The target is methylglyoxal synthase from Brucella suis biovar 1: MTQRLRIALIAHDQKKDDMVAFARAHEQALSRYDIVATGTTGGLIQDACPSLNIHRVKSGPLGGDQQIGAMIAEGTVEVLIFFIDPLSPLPHDVDVKALTRLGSVYDIPMALNRATAEKLVRALD

The starting design is a minibinder of 84 residues: SDIDEEFEFDEDEEDYDEDTKKVIKKFKKQLKLLKKFEKSSGKEKSKLFDEISKLYNESNEILDKNFKKDPKVYKIMYRLFEAQ

In silico complex, binder last:
């Protein structure tokens, strides 16, 4: 049995609706993969997309982004889709710099917006 | 550039610089408190949440300040997470 690719799905608060819409639009394609998501985002996606295999890490203040960053460093997250809000970031929003640095250092595919995520998900098929 | 001077560290914890040691200590405490948080309720759970959040913010400040020195600290954090 082949191990499935693991994709991280993360969104800043103001981008969570966009992330849910993206996941719904691509539910069939994403169902082929294991998904890791932060607690609130993971719950919203799971409710909208029952067929997805989502593992929820902790919420941001409890260290969820540190968990995903560690997974990137160990190679257990191989794709990062992280919708950022550069215009109005909230104080509890996941740190963009830490995760993008890790994605770059460990050379994994990254999408920071929906336009890139659309191309990335098609390339994974 | 400084990235081209990357060197291999010993994987033993005793050789880490002081900032790396600080973040490891804070992360170990975060993990211990998370275990208590998951078993807790009511006012105790709220107090643990605040304490974990403080450690999270403090460790992130250290990580952000020192990331370009040694990104391998995230591999150490992964091993600590797996040990829990």
């Amino acid at each position: 049995m082949t191990q499935r690719l693991r994709i991280a799905l993360i969104a800043h608060d103001q981008k969570k609706d966009d992330m849910v819409a993206f996941a719904r639009a691509h539910e069939q394609a994403l169902s082929r993969y294991d998904i890791v998501a932060t607690g609130t985002t993971g719950g919203l996606i799971q409710d909208a997309c029952p067929s997805l295999n989502i593992h929820r890490v902790k919420s941001g203040p409890l260290g969820g982004d540190q968990q995903i960053g560690a997974m990137i460093a160990e190679g257990t997250v191989e794709v990062l889709i992280f919708f950022i809000d550069p215009l109005s970031p909230l104080p509890h929003d996941v740190d963009v710099k830490a995760l993008t640095r890790l994605g770059s250092v460990y050379d994994i595919p990254m999408a920071l917006n929906r336009a890139t995520a659309e191309k990335l998900v098609r390339a994974l098929d | 550039s400084d990235i081209d001077e990357e060197f291999e560290f010993d994987e033993d914890e005793e050789d880490y610089d002081e900032d790396t040691k600080k973040v490891i200590k804070k992360f170990k405490k975060q993990l211990k408190l998370l275990k208590k948080f998951e078993k807790s309720s009511g006012k105790e759970k709220s107090k643990l949440f605040d304490e974990i959040s403080k450690l999270y913010n403090e460790s992130n400040e250290i990580l952000d300040k020192n990331f370009k020195k040694d990104p391998k600290v995230y591999k150490i954090m992964y091993r600590l997470f797996e040990a829990q």

The site takes in two largely helical stretches of the target, K58 to T76 and H92 to Y106. Nonpolar residues such as P61, L62, A70 and L102 lie among charged ones such as D65, E74 and R101. The binder meets this surface with helices 3, 4 and 5. All structures and changes in binding here are computed, not measured. Each variant is made from, and compared with, the best design so far, called the working design.

## Variant 1: positions 46 and 56

Helix 4 receives two replacements, S to D at position 46 and Y to K at position 56. S46 has no steady contact with the target. Y56 lies against target G60, P61, G63, D65 and Q66, and hydrogen bonds to D65. If these replacements were made, binding would probably be greatly improved, and both enter the working design.

K56 forms a salt bridge with target D65 and hydrogen bonds to the backbone of G60, H92 and D93, while D46 stays out of contact. An ammonium group suits a carboxylate and backbone carbonyls, so the lysine offers a plausible explanation, although neither replacement is tested alone.

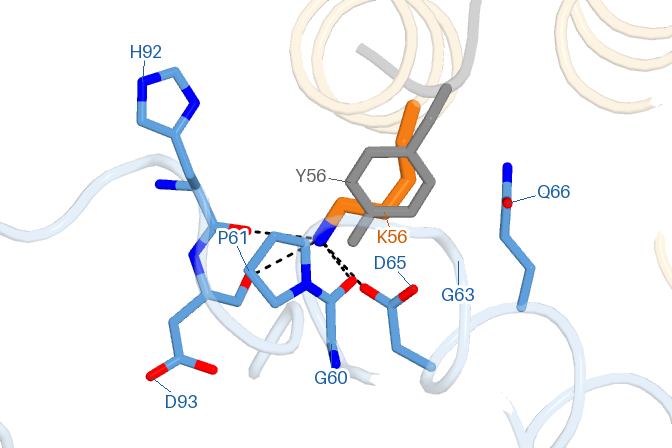
Y to K at position 56 near target G60, D65, H92 and D93, with the old side chain gray, the new one orange and target residues blue. Dashes in these pictures mark polar contacts in a single prediction; the discussion ignores those that don't recur across predictions.

## Variant 2: position 64

The replacement is D to Y at position 64, in helix 4. The aspartate pairs with target R101 and touches K97, but sits near the similarly charged D95. As a result of the replacement, predicted affinity decreases, so D64 stays.

The tyrosine rests against target K97 and R101, with a backbone hydrogen bond to R101. Losing the salt bridge probably costs more than relieving the repulsion gains.

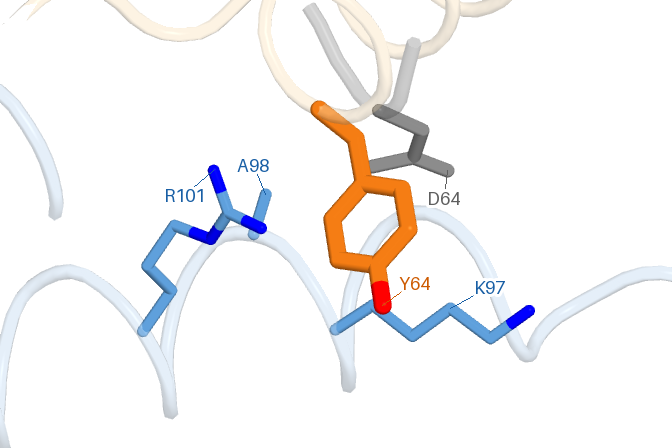
D to Y at position 64, with target K97, A98 and R101.

## Variant 3: position 83

Helix 5 changes from A to Q at position 83, where the alanine makes no lasting contact. After the replacement, computed affinity for the target is about the same, and the working design is unchanged. The glutamine finds no partner either, which suggests that this position lies outside the interface.

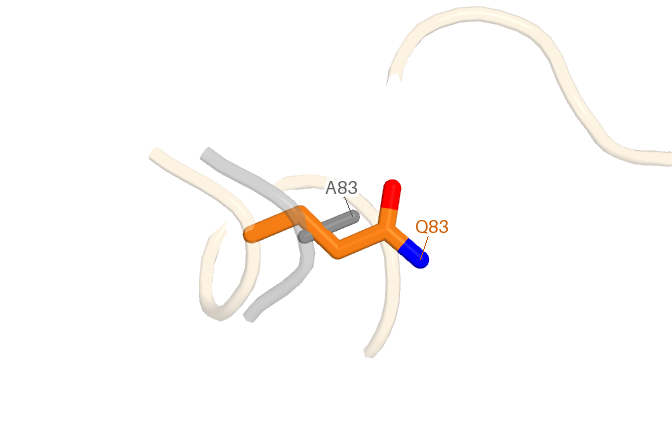
A to Q at position 83, with no target residue near enough to draw.

## Variant 4: position 63

The replacement is L to I at position 63, in helix 4, where the leucine only grazes target R101. Modelled with the target, this variant is seemingly a far weaker binder, and it is set aside.

It cannot be placed on the target with confidence. So marginal a contact does not explain the loss. Isoleucine branches close to the backbone and may disturb the helix or the binder's internal packing.

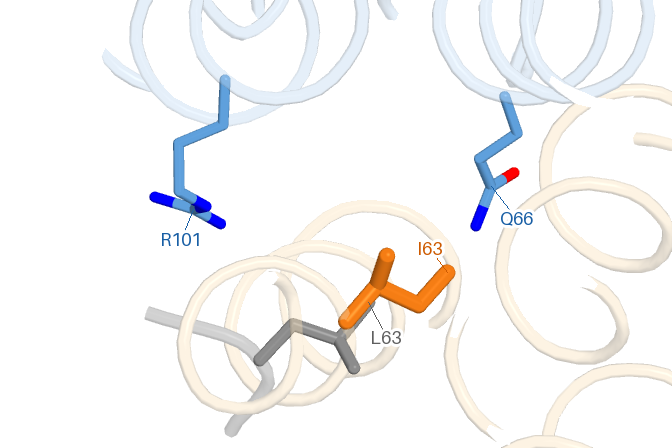
L to I at position 63, superimposed on the working design's pose, with target Q66 and R101.

## Variant 5: position 77

Helix 5 changes from M to H at position 77, where the methionine lies against target Q66. If this replacement were made, binding would probably be compromised, so M77 remains.

The histidine still meets Q66, but binder F27 loses its contact with that residue and binder D70 loses its salt bridge to target R101. New contacts with target L102 and V105 apparently do not compensate. A rigid, polar ring may fit here less easily than flexible methionine.

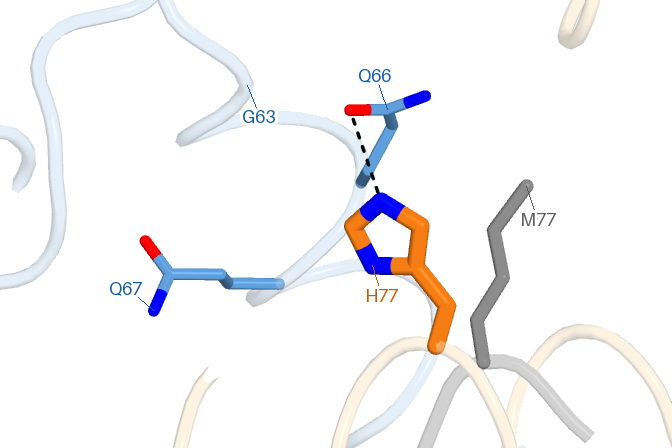
M to H at position 77, with target G63, Q66 and Q67.

## Variant 6: positions 56 and 71

This variant combines K to L at position 56 with P to A at position 71. K56 bonds to target D65 and the nearby backbone, while P71, in helix 5, touches target Y106. As a result of the pair, predicted affinity decreases sharply, and neither is kept.

A71 still touches Y106. L56 contacts target G63 and Q66 but can form none of the lysine's polar bonds. Their loss is a likely cause, though a contribution from position 71 cannot be excluded.

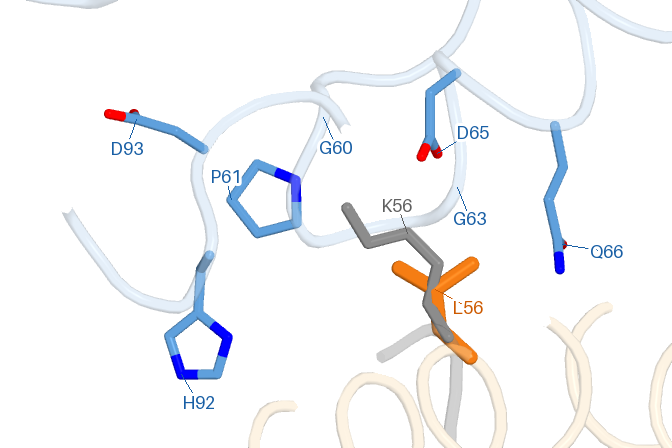
K to L at position 56, with target G60, G63, D65, Q66, H92 and D93.

## Variant 7: position 75

The replacement is K to I at position 75, in helix 5, where the lysine rests on target A73. After this change, modelled affinity is lower, and K75 is retained.

The isoleucine only brushes target A73 and E74. Farther away, binder K56 loses its hydrogen bonds to the backbone of target G60, H92 and D93, so the cost may arise across the interface from the replacement itself.

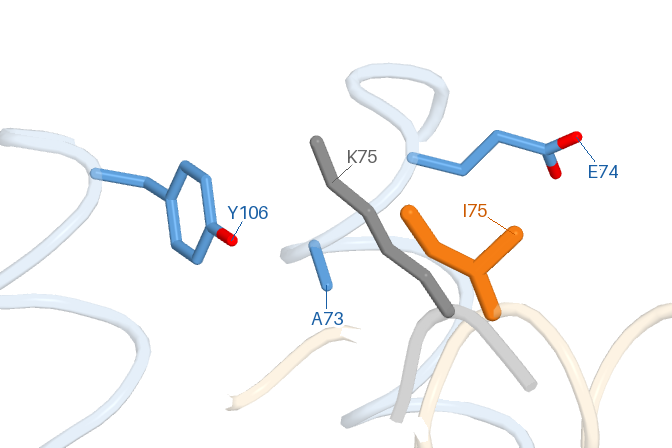
K to I at position 75, with target A73, E74 and Y106.

## Variant 8: position 69

Helix 5 changes from K to N at position 69, where the lysine has no steady partner on the target. Modelled in the complex, this variant is seemingly a stronger binder, and it becomes the working design.

N69 is also out of contact. Elsewhere, binder N57 comes to lie against target H92, while binder Y74 parts from target Q66. Any benefit appears indirect, and the contacts do not establish its source.

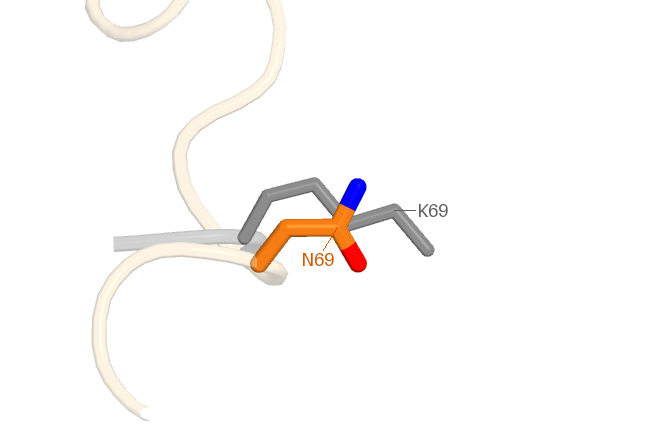
K to N at position 69, with no target residue within drawing range.

## Variant 9: position 70

The replacement is D to Q at position 70, in helix 5, where the aspartate forms a salt bridge with target R101. If it were made, binding would probably be almost untouched, so D70 stays.

The glutamine hydrogen bonds to target R101 and the backbone of A98, and lies against both of them and L102. These neutral interactions seem to offset the lost charge pair.

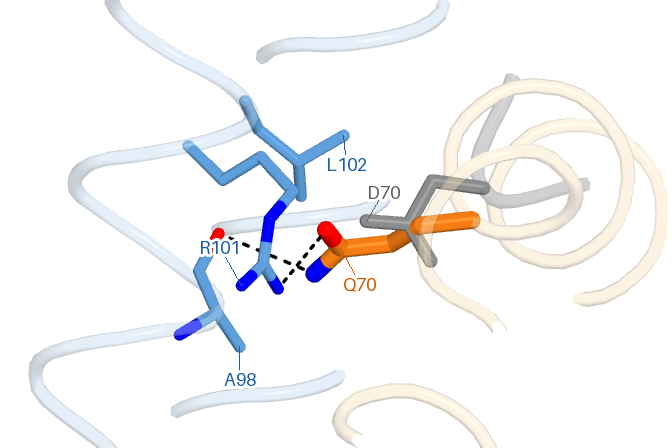
D to Q at position 70, with target A98, R101 and L102.

## Variant 10: positions 71 and 74

Helix 5 receives P to A at position 71 and Y to R at position 74. P71 here only skims target V105 and Y106, whereas Y74 covers target G69, A70 and L102. As a result of these replacements, computed affinity falls steeply, and both are dropped.

The binder shifts on the target, leaving A71 without steady contact and R74 just reaching target Y106. A charged arginine probably suits the nonpolar patch poorly, although the two effects are not separated.

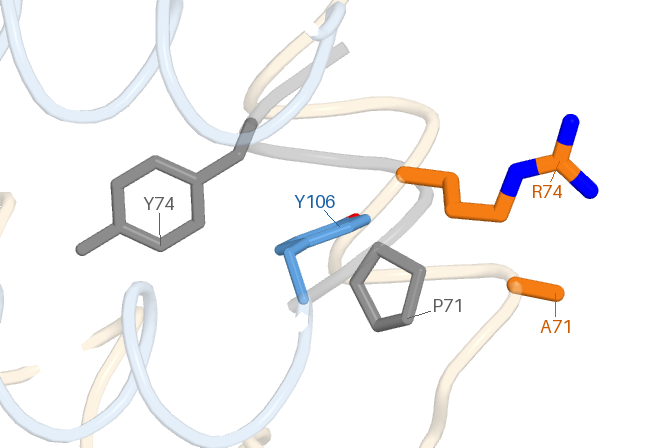
Y to R at position 74 and P to A at position 71, with target Y106 and the earlier binder superimposed on the variant's pose.

## Variant 11: positions 52 and 63

Helix 4 receives I to E at position 52 and L to E at position 63. I52 sits against target L62, and L63 is at the edge of contact with target R101. After these replacements, predicted affinity is far lower, and the working design stands.

No reliable binding arrangement emerges. Charges at these hydrophobic positions could spoil the fit around target L62, the binder's fold, or both.

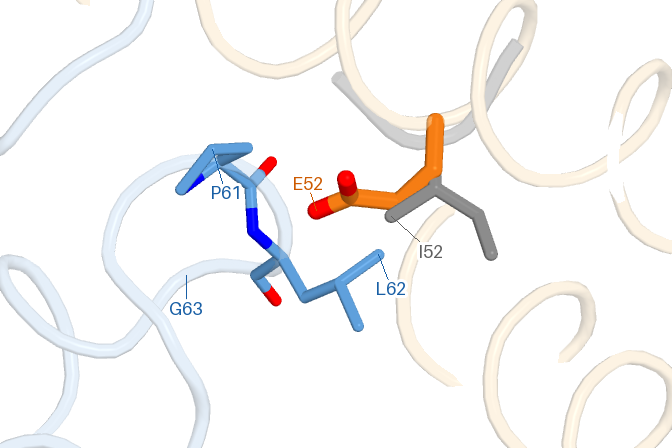
I to E at position 52, superimposed on the working design's pose, with target P61, L62 and G63.

## Variant 12: position 75

K to I at position 75 is now made in the design carrying N69, where K75 still rests on target A73. In the modelled complex, this variant is seemingly a weaker binder, and it is not adopted.

This time the isoleucine settles against target A73 and E74, yet binder K56 again loses its bonds to target H92 and D93. The recurrence suggests that local packing does not make up for disturbing that polar network.

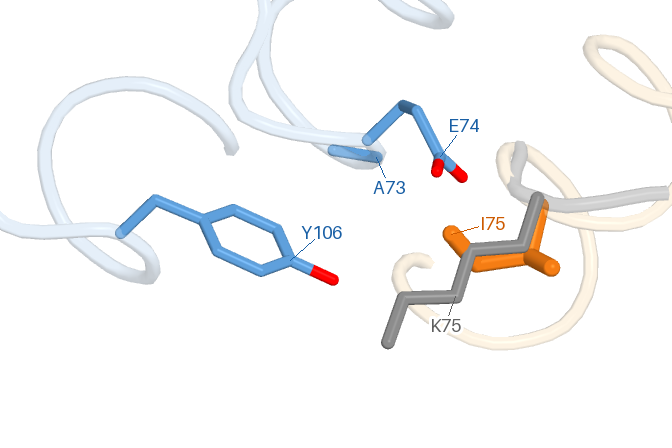
K to I at position 75, beside target A73, E74 and Y106.

## Variant 13: position 34

Helix 3 changes from L to F at position 34, where the leucine contacts target L62. If this replacement were made, binding would be expected to stay much as it is, so L34 remains.

The phenylalanine keeps that contact and also reaches target K58. Meanwhile, binder E38 loses its salt bridge to K58, and binder K56 its bond to target H92. The gains and losses may roughly cancel.

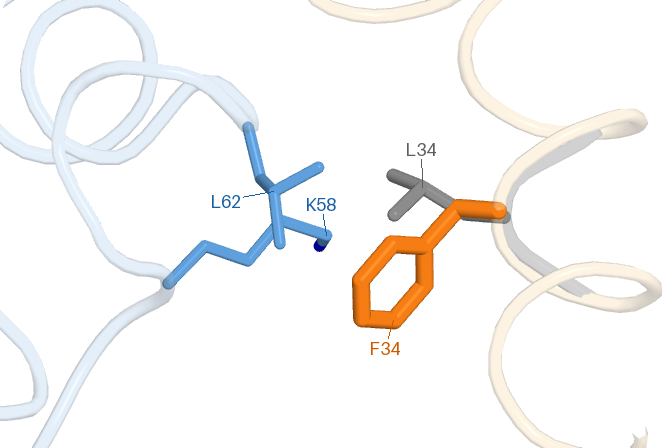
L to F at position 34, with target K58 and L62.

## Variant 14: position 67

The replacement is F to L at position 67, in helix 5, where the ring lies against target R101. As a result, predicted affinity decreases, and F67 is kept.

The leucine makes no steady contact, and binder N57 no longer nestles against target H92. The smaller side chain probably lacks the reach and flat face that let phenylalanine meet an arginine.

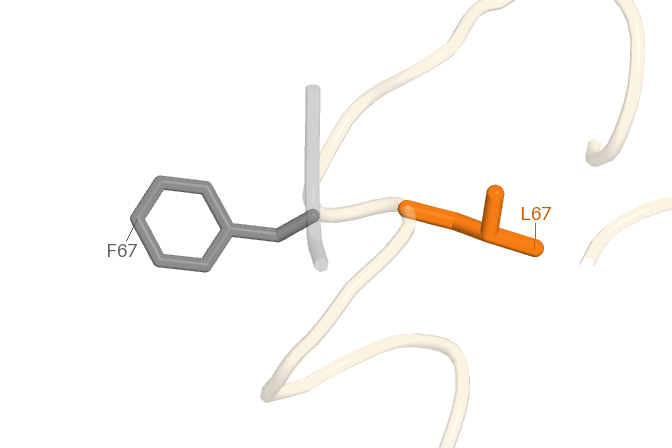
F to L at position 67, with the earlier binder superimposed on the variant's pose and no target residue near enough to draw.

## Variant 15: positions 49 and 74

This variant pairs F to L at position 49, in helix 4, with Y to R at position 74. F49 covers target P61 and L62, and Y74 covers target G69, A70 and L102. After both replacements, computed affinity is far lower, and neither is carried forward.

The binder's position on the target becomes uncertain. Removing aromatic rings from separate nonpolar patches plausibly loosens both. Each variant containing R74 fares badly, but neither tests it alone.

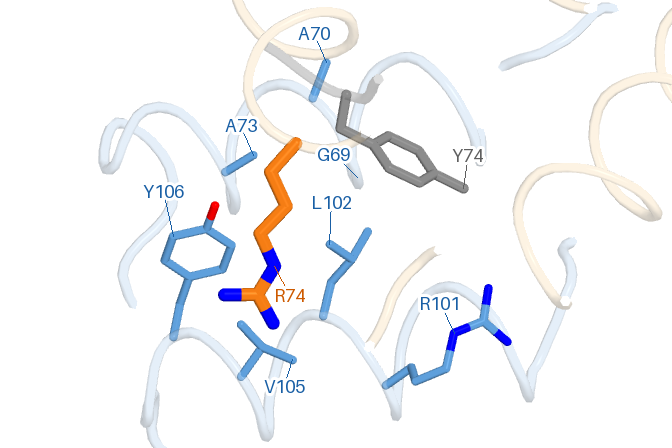
Y to R at position 74, superimposed on the working design's pose, with target G69, A70, L102 and their neighbours.

## Variant 16: positions 27 and 78

The replacements are F to W at position 27, in helix 3, and Y to D at position 78, in helix 5. F27 touches target Q66, while Y78 spans target A70, M71 and E74. Modelled with the target, this variant is seemingly a much weaker binder, and it is discarded.

W27 scarcely reaches Q66. D78 loses contact with target M71 and puts a negative charge beside E74. Repulsion and reduced packing are likely contributors, but the share of each replacement is unknown.

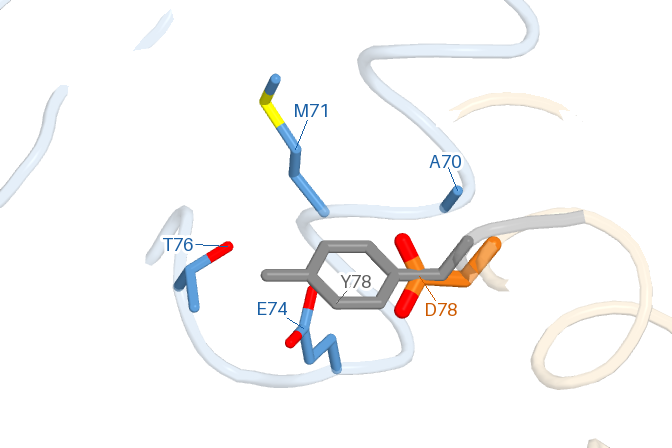
Y to D at position 78, with target A70, M71, E74 and T76.

## Variant 17: position 64

The replacement is D to S at position 64, where the aspartate pairs with target R101 close to target D95. If it were made, binding would probably be compromised, so D64 stays.

The serine touches target K97 but forms no salt bridge, and binder K56 and N57 lose hydrogen bonds to the target loop around H92. Both a large and a small neutral residue fall short here, suggesting that the negative charge matters.

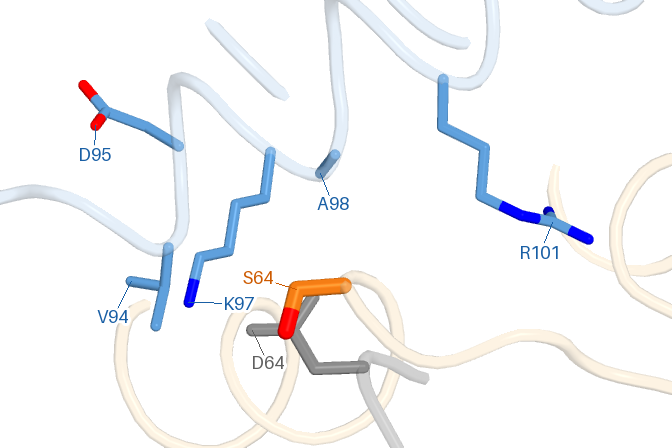
D to S at position 64, with target D95, K97 and R101.

## The resulting design

The best design overall has this sequence: SDIDEEFEFDEDEEDYDEDTKKVIKKFKKQLKLLKKFEKSSGKEKDKLFDEISKLKNESNEILDKNFKNDPKVYKIMYRLFEAQ

It carries D46 and K56 from variant 1 and N69 from variant 8. It is predicted to bind far better than the starting design, and its interface is modelled with confidence.

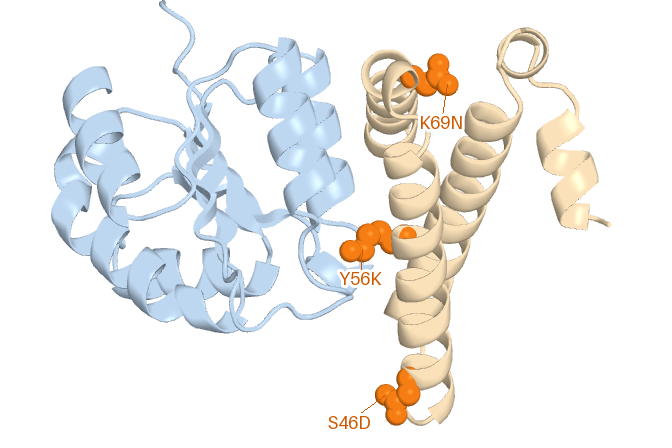
The final complex, with the target pale blue, the binder pale orange and side chains that differ from the start as orange spheres.

The predictions favor a polar centre flanked by hydrophobic packing. At the centre, a lysine at binder position 56 engages target D65 and the backbone of G60, H92 and D93. On one side, binder L34, F37, F49 and I52 surround target L62, with phenylalanine tolerated at 34. On the other, the aromatic binder residues Y74 and Y78 cover the surface around target A70, M71 and L102. Target R101 appears best served by an acidic residue at binder position 64 and an aromatic ring at 67, while position 70 accepts aspartate or glutamine. Methionine is preferred to histidine at 77, and asparagine to lysine at 69, although that position makes no steady contact.

The predictions disfavor isoleucine at 63 or 75, and combinations that put charges at the packing positions 52, 63, 74 or 78. They also argue against treating a residue as freely replaceable merely because it has little contact with the target.